Designing a minibinder for an Lrp/AsnC family regulator

The target is an Lrp/AsnC family transcriptional regulator from Pseudomonadota.

Target sequence: MKVMHDKRLDTADIRILAHLLKNAKASNHELAEVAFLSPSQCHRRVKRLESLQIIRGYTVQLDPQALGQEITIFVNVSLDAHGSNPALRFSESIRGVPEVIECFSLTGETDYLIKARLPSLKAMSEFLMHRLMSVPGVGSIKTSVVVEEIECLPSLPADLLEQARREAQ

Starting binder: SPDDRGLRGKEGFELIKKYMDDDALREFDRLVRRVERALEAARRAAKYGGPEERRRREEELERALRALDRFARKVGAIRRAAQ

This is the structural model for those sequences.
């Protein structure tokens, strides 16, 4: 059941979001230039997008090397337990592990994919043996170490960008 | 709990060491050094090498990581059996 109105994005909203993806510190004056609105209109639009949880929050990107985190890994985890909720026990155990940046439940042959950052290969090996393999239900792991990070710029989904182009015409 | 976080800080590795005899500790060191060398080679190849060298070094890194993963599984199984 819809509540009065859809959460539809118009062309100005899409332009504001696209610009904020590139620079979240953009002023309302800067947003006004890309959205063809007044700065006060941009302010209200951003507040609305926040209240609707279309903008879920703001954060910063940090250089891991500057923080001494020299090693980034992905670990595929397969559970071997068949008893009471091995997936729930795993997810609860992993939430408190500070080295873990992201954790995903997957379809297919592996059950979870973990992204973690460590200061060294020795720390990585200790994390694998102590933190990860000690979690109940973990049967096997497959570790991948990031050799090179390929920069990918954030963008909006293509259909939204296409919608904004059509409406501007 | 002591069994999760042991003796704060570097205590995690000390807890693992009690499940490894001297031979296992030497193998652990060899495996870590193998991964270290393979990663350095893969990073240099990614930056300066051609496609075939990059693939070769990544395959070497893959093999070193699989050996380390197998070792970690064995230690984890021993630890679980002791608990």
């Amino acid at each position: 059941m819809k509540v009065m109105h859809d959460k539809r994005l118009d062309t100005a909203d899409i332009r504001i979001l696209a610009h904020l993806l590139k620079n979240a510190k953009a002023s309302n004056h800067e947003l006004a230039e890309v959205a063809f609105l007044s700065p006060s209109q941009c302010h209200r639009r951003v507040k609305r997008l926040e209240s609707l949880q279309i903008i879920r929050g703001y954060t910063v990107q940090l250089d891991p090397q500057a923080l001494g985190q020299e090693i980034t890994i992905f670990v595929n985890v397969s559970l071997d337990a068949h008893g009471s909720n091995p997936a729930l026990r795993f997810s609860e155990s992993i939430r408190g592990v500070p080295e873990v940046i992201e954790c995903f439940s997957l379809t297919g042959e592996t059950d979870y994919l973990i992204k973690a950052r460590l200061p060294s290969l020795k720390a990585m090996s200790e994390f694998l043996m102590h933190r990860l393999m000690s979690v109940p239900g973990v049967g096997s792991i497959k570790t991948s170490v990031v050799v090179e990070e390929i920069e990918c710029l954030p963008s909006l989904p293509a259909d939204l960008l296409e919608q904004a182009r059509r409406e501007a015409q | 709990s002591p069994d999760d976080r042991g003796l704060r800080g570097k205590e995690g590795f000390e807890l693992i060491k009690k499940y490894m005899d001297d031979d296992a500790l030497r193998e652990f060191d060899r495996l870590v050094r193998r991964v270290e060398r393979a990663l350095e080679a893969a990073r240099r190849a990614a930056k300066y090498g051609g496609p075939e060298e990059r693939r070769r070094r990544e395959e070497e890194l893959e093999r070193a990581l699989r050996a380390l993963d197998r070792f970690a599984r064995k230690v984890g199984a021993i630890r679980r059996a002791a608990q």

All structures and binding outcomes here are model predictions, so experiments might tell a different story.

Q: Would E36M with R43L be a step backward for the starting binder?

A: Yes, predicted binding worsens sharply. In the binder's helix 2, E36 rests against target L121, while R43 touches target V147 and hydrogen-bonds to the backbone of target E70. Leucine's side chain cannot make that bond, but the variant has no reliable modelled placement, and neither swap can be blamed alone. The start remains the working design.

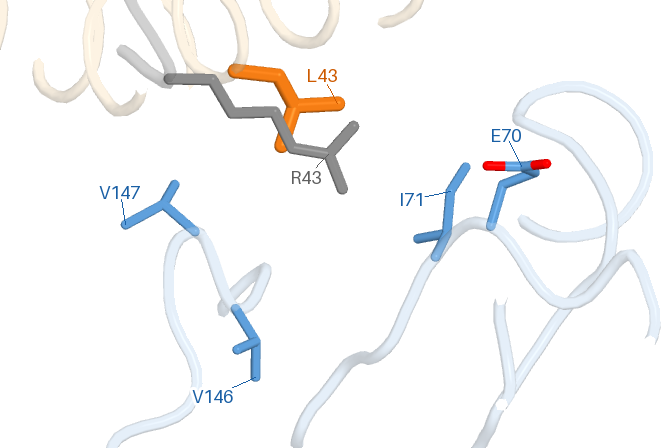
R43L near target E70, I71, V146 and V147, with the old side chain gray, the new one orange and target residues blue. Each close-up shows one of several predicted models, with close polar atoms joined by dashes; the text goes by what most predictions agree on, which may be fewer bonds.

Q: Is the variant with L68K and D69N a stronger binder than the working design?

A: No, it is predicted to be far weaker. In helix 3, binder L68 touches target S125, and binder D69 lies along target strand residues I141 to T143, hydrogen-bonding to T143 and its backbone. The variant finds no convincing position on the target. Adding a charge at one site while removing one next door may disrupt this patch. Both swaps are dropped.

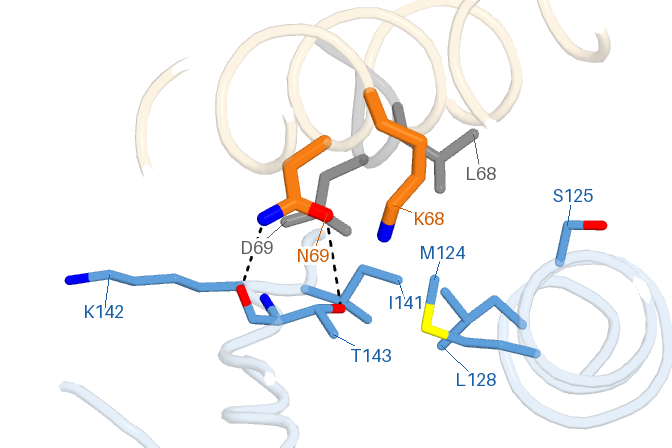
L68K and D69N with target S125 and I141 to T143.

Q: Is the R73E variant better, worse or the same for binding the target?

A: Far better, by prediction. Binder R73, in helix 3, touches only target M133. Glutamate keeps that contact, reaches target S140 and hydrogen-bonds to the backbone of target I141. A carboxylate can accept a bond from a backbone NH, which arginine's side chain cannot, and that probably suits this strand. R73E joins the working design.

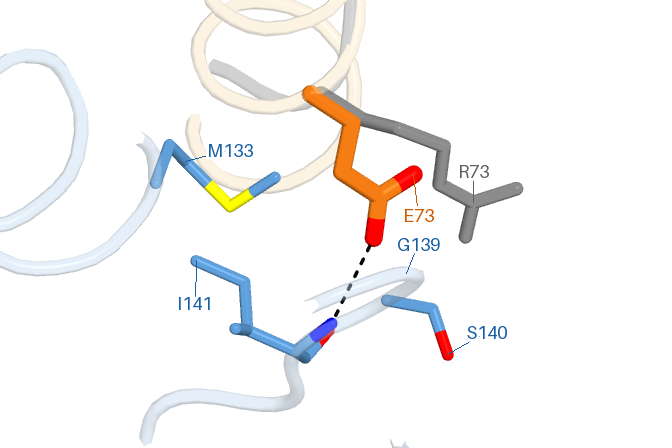
R73E beside target M133, G139, S140 and I141.

Q: Following G9Y, how does the binder compare with the working design?

A: It is expected to bind comparably. Binder G9, in helix 1, has no lasting contact with the target, whereas tyrosine reaches target P119 and A123. The extra contact brings no clear benefit, so glycine stays.

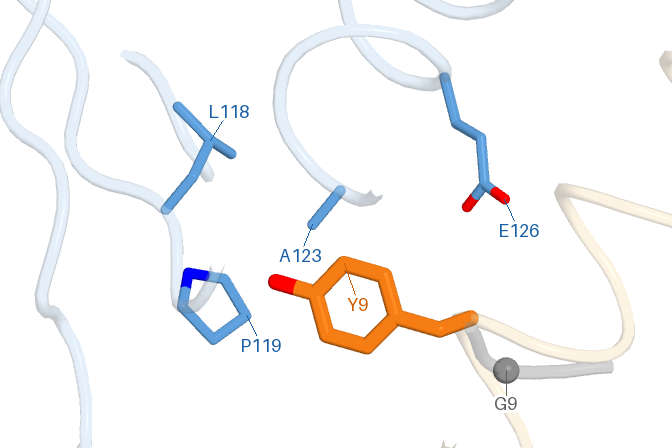
G9Y near target L118, P119, A123 and E126.

Q: Would L65T be a step backward?

A: Yes, computed binding worsens. Binder L65, in helix 3, lies across target T143, S144 and V145, and threonine retains only T143. A smaller, more polar side chain seems a poor partner for the greasy V145. The working design keeps leucine.

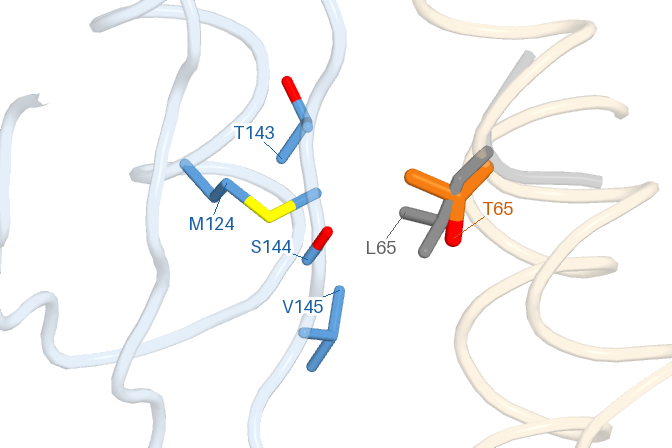
L65T with target M124, T143, S144 and V145.

Q: Do R8W and D69W together make a stronger binder?

A: No, the prediction is much weaker binding, with no dependable bound arrangement. Binder R8 sits in a loop with no regular target partner, while binder D69 bonds to target T143. Bulky tryptophan plausibly fits badly against that strand, though this trial does not separate the swaps. Neither is kept.

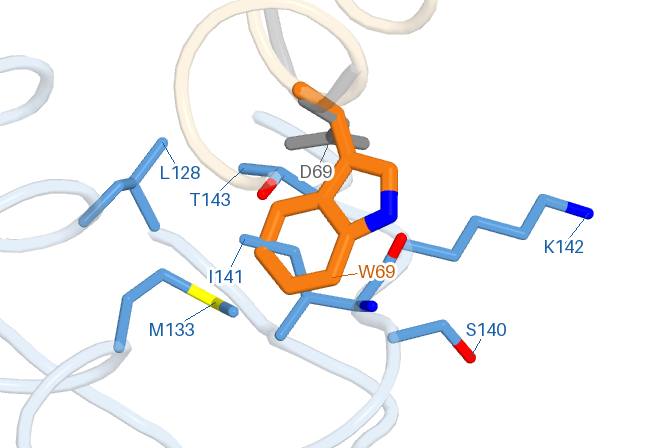
D69W laid onto the earlier design's pose, near target L128, M133 and S140 to T143.

Q: Is E40K with L65V better, worse or the same?

A: About the same in predicted binding. Binder position 40, in helix 2, makes no sustained contact with either charge. Valine at binder position 65 loses target S144 but holds T143 and V145. Since valine and threonine are similar in shape, the comparison suggests that nonpolar character matters more here than length. The working design is unchanged.

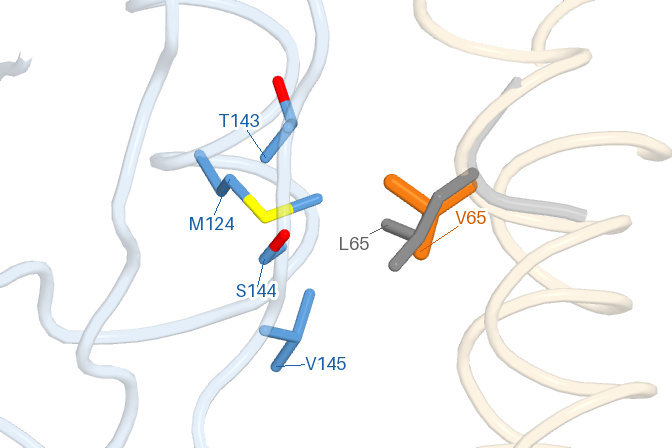
L65V beside target M124, T143, S144 and V145.

Q: Following R8T and V35A, how does the binder compare?

A: It is predicted to bind better. The binder's new T8 only brushes target H130 and R131, and shrinking V35 in helix 2 nearly removes its contact with target L121. Elsewhere, the backbone of binder L7 gains a hydrogen bond to target R131, while binder L65 and L68 lose target T143 and S125, respectively. A shift in how the binder sits may explain the gain, but neither swap can take sole credit. Both are carried forward.

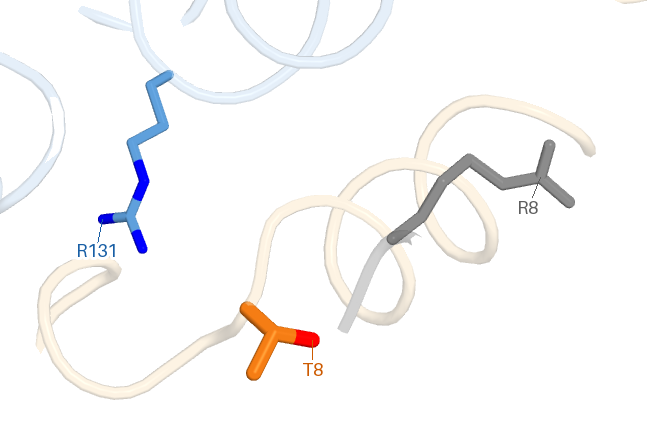
R8T near target R131, with the old binder laid onto the new pose.

Q: Would F28M with R80Q set the binder back?

A: No, the prediction is more like standing still. Binder F28, in helix 2, meets target S125 and M129, and methionine keeps only M129. In helix 3, binder position 80 trades glancing contact with target M133 and V138 for a light touch on P136. The backbones of binder G9 and G12 gain hydrogen bonds to target E99 and H130, respectively, perhaps offsetting the loss. Neither swap is adopted.

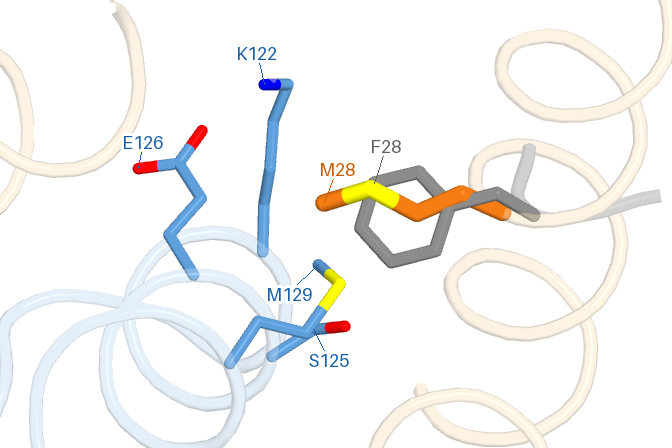
F28M with target K122, S125, E126 and M129.

Q: Is the variant with L7G and F71I a stronger binder?

A: No, it is modelled as about equivalent. The binder's loop loses the L7 backbone bond to target R131, and isoleucine in helix 3 only grazes target M129, where F71 sits snugly. Binder F13 also loses target E126 and M129, while binder R80 gains a bond to the backbone of target V138. The contacts do not readily explain why these losses cost so little. The working design stays as it is.

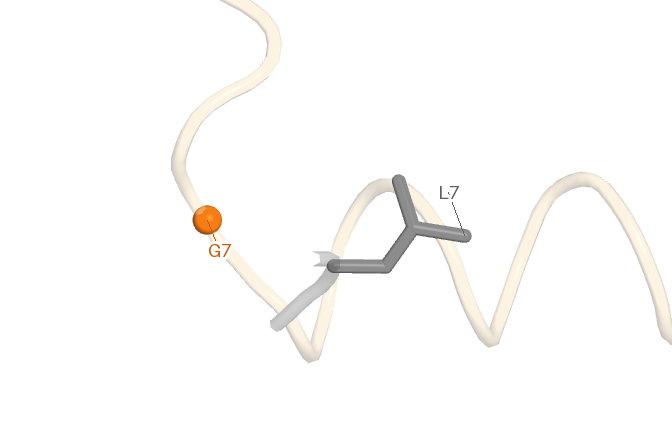
L7G with the old binder laid onto the new pose, and no target residue near enough to draw.

Q: Is G9Y with R79Y better, worse or the same?

A: Better, according to the prediction. Where binder G9 only skims target E126 and H130, tyrosine settles against target E99, L118, A123 and F127, a largely nonpolar patch suited to a ring. Binder position 79, in helix 3, touches target S134 before and after. Binder D4 also gains a hydrogen bond to target H130, and binder R80 reaches target S134. G9Y alone makes little difference in the earlier design, so the gain may depend on R79Y or the swaps adopted since. Both enter the working design.

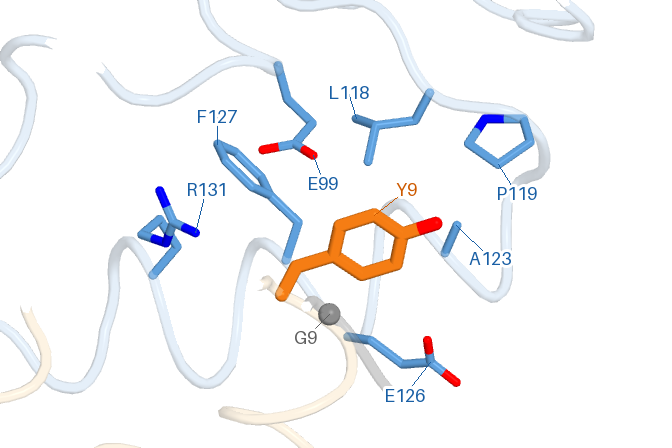
G9Y among target E99, L118, A123 and F127.

Q: Following E36I and D69L, how does the binder compare?

A: It is expected to bind worse. Isoleucine loosens the binder's contact with target L121. Leucine at binder position 69 touches target M124 and T143 but gives up I141, K142 and the hydrogen bonds to T143. Binder L39, A42 and E73 lose contacts too, although Y9 and L65 gain some. The missing bonds are a likely cause, but E36I may contribute. Both swaps are discarded.

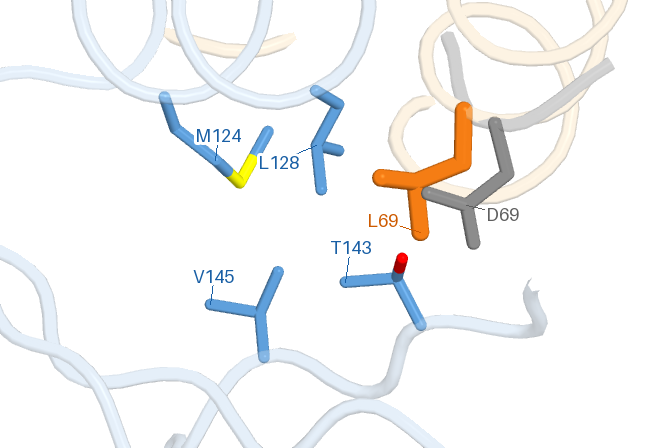
D69L near target M124, L128, T143 and V145, with the old binder laid onto the new pose.

Q: Would G12N with F13N be a step backward?

A: Yes, modelled binding worsens. In helix 1, binder position 12 makes only faint contact either way. Binder F13 leans on target E126 and M129, and asparagine loses both. The bond from binder D4 to target H130 also disappears, as does binder Y9's contact with target E99. Losing the ring's nonpolar surface probably matters, though the swaps are not tested apart. Neither is retained.

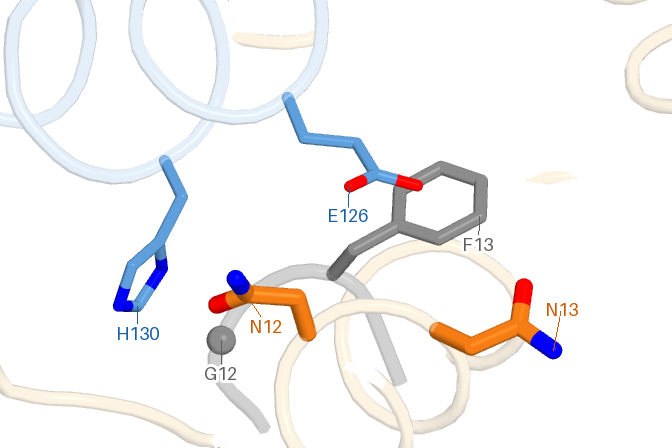
G12N and F13N near target E126 and H130, with the old binder laid onto the new pose.

Q: Is the R66K variant a stronger binder than the working design?

A: No, its predicted binding is roughly equivalent. Binder R66, in helix 3, lies against target K142 and hydrogen-bonds to the backbone of target T143. Lysine maintains neither contact, suggesting that they add little overall. Arginine stays.

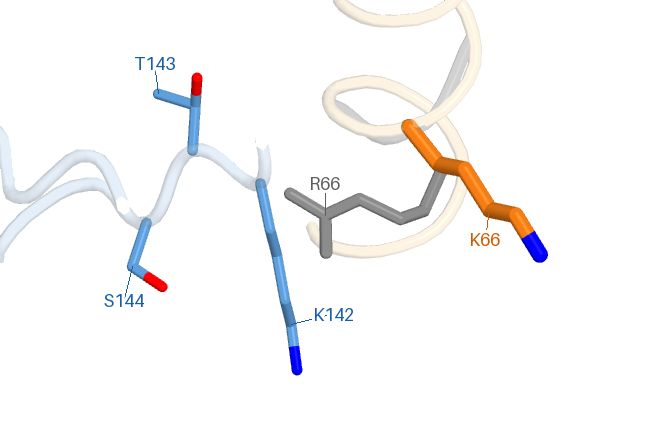
R66K beside target K142, T143 and S144.

Q: Is R80K better, worse or the same?

A: Much the same, as computed. Like binder R80, lysine bonds to the backbone of target M133 and touches target S134. It adds packing against M133 and a bond to the backbone of target V138, while binder A72 loses target M129. The changes may roughly balance, and the swap is left out.

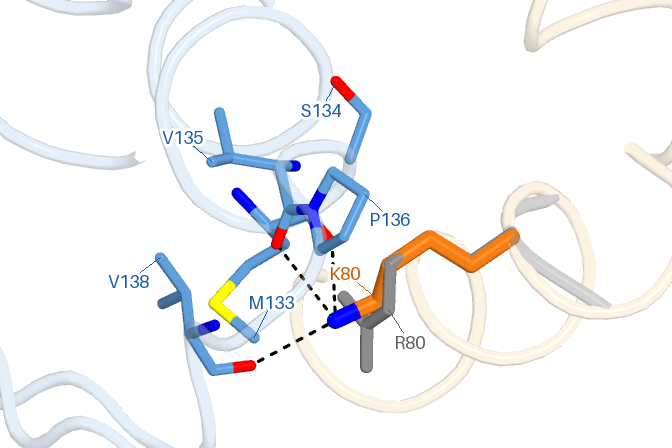
R80K with target M133, S134, P136 and V138.

The best design overall carries R8T, G9Y, V35A, R73E and R79Y, and is predicted to bind far better than the start, with a confidently modelled interface.

Final binder: SPDDRGLTYKEGFELIKKYMDDDALREFDRLVRRAERALEAARRAAKYGGPEERRRREEELERALRALDRFAEKVGAIYRAAQ

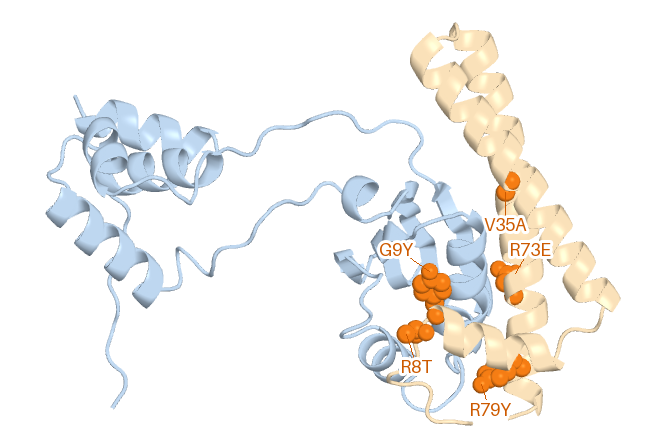
The final complex, with the target pale blue, the binder pale orange and side chains that differ from the start as orange spheres.

For this target, the predictions favor acidic hydrogen-bonding side chains facing its strand from S140 to T143. Binder E73, bonded to the backbone of target I141, gives the clearest gain. Binder D69, bonded to target T143, looks worth preserving: every variant replacing it fares worse, although each carries a second swap.

The predictions also favor nonpolar cover. Binder F13, I16, F28, F71, A72 and V75 surround target M129, and leucine or valine at binder position 65 meets target V145. Tyrosine at binder position 9, against target L118, A123 and F127, is favored together with Y79 in a design already carrying T8 and A35. Binder positions 28 and 71 tolerate the nonpolar alternatives tried, and 66 and 80 accept lysine.

They argue against small polar residues at binder position 65 and probably 13, and against the paired changes that put nonpolar residues at binder positions 36 and 43, or lysine at 68 beside asparagine at 69. Extra contacts alone do not guarantee better predicted binding.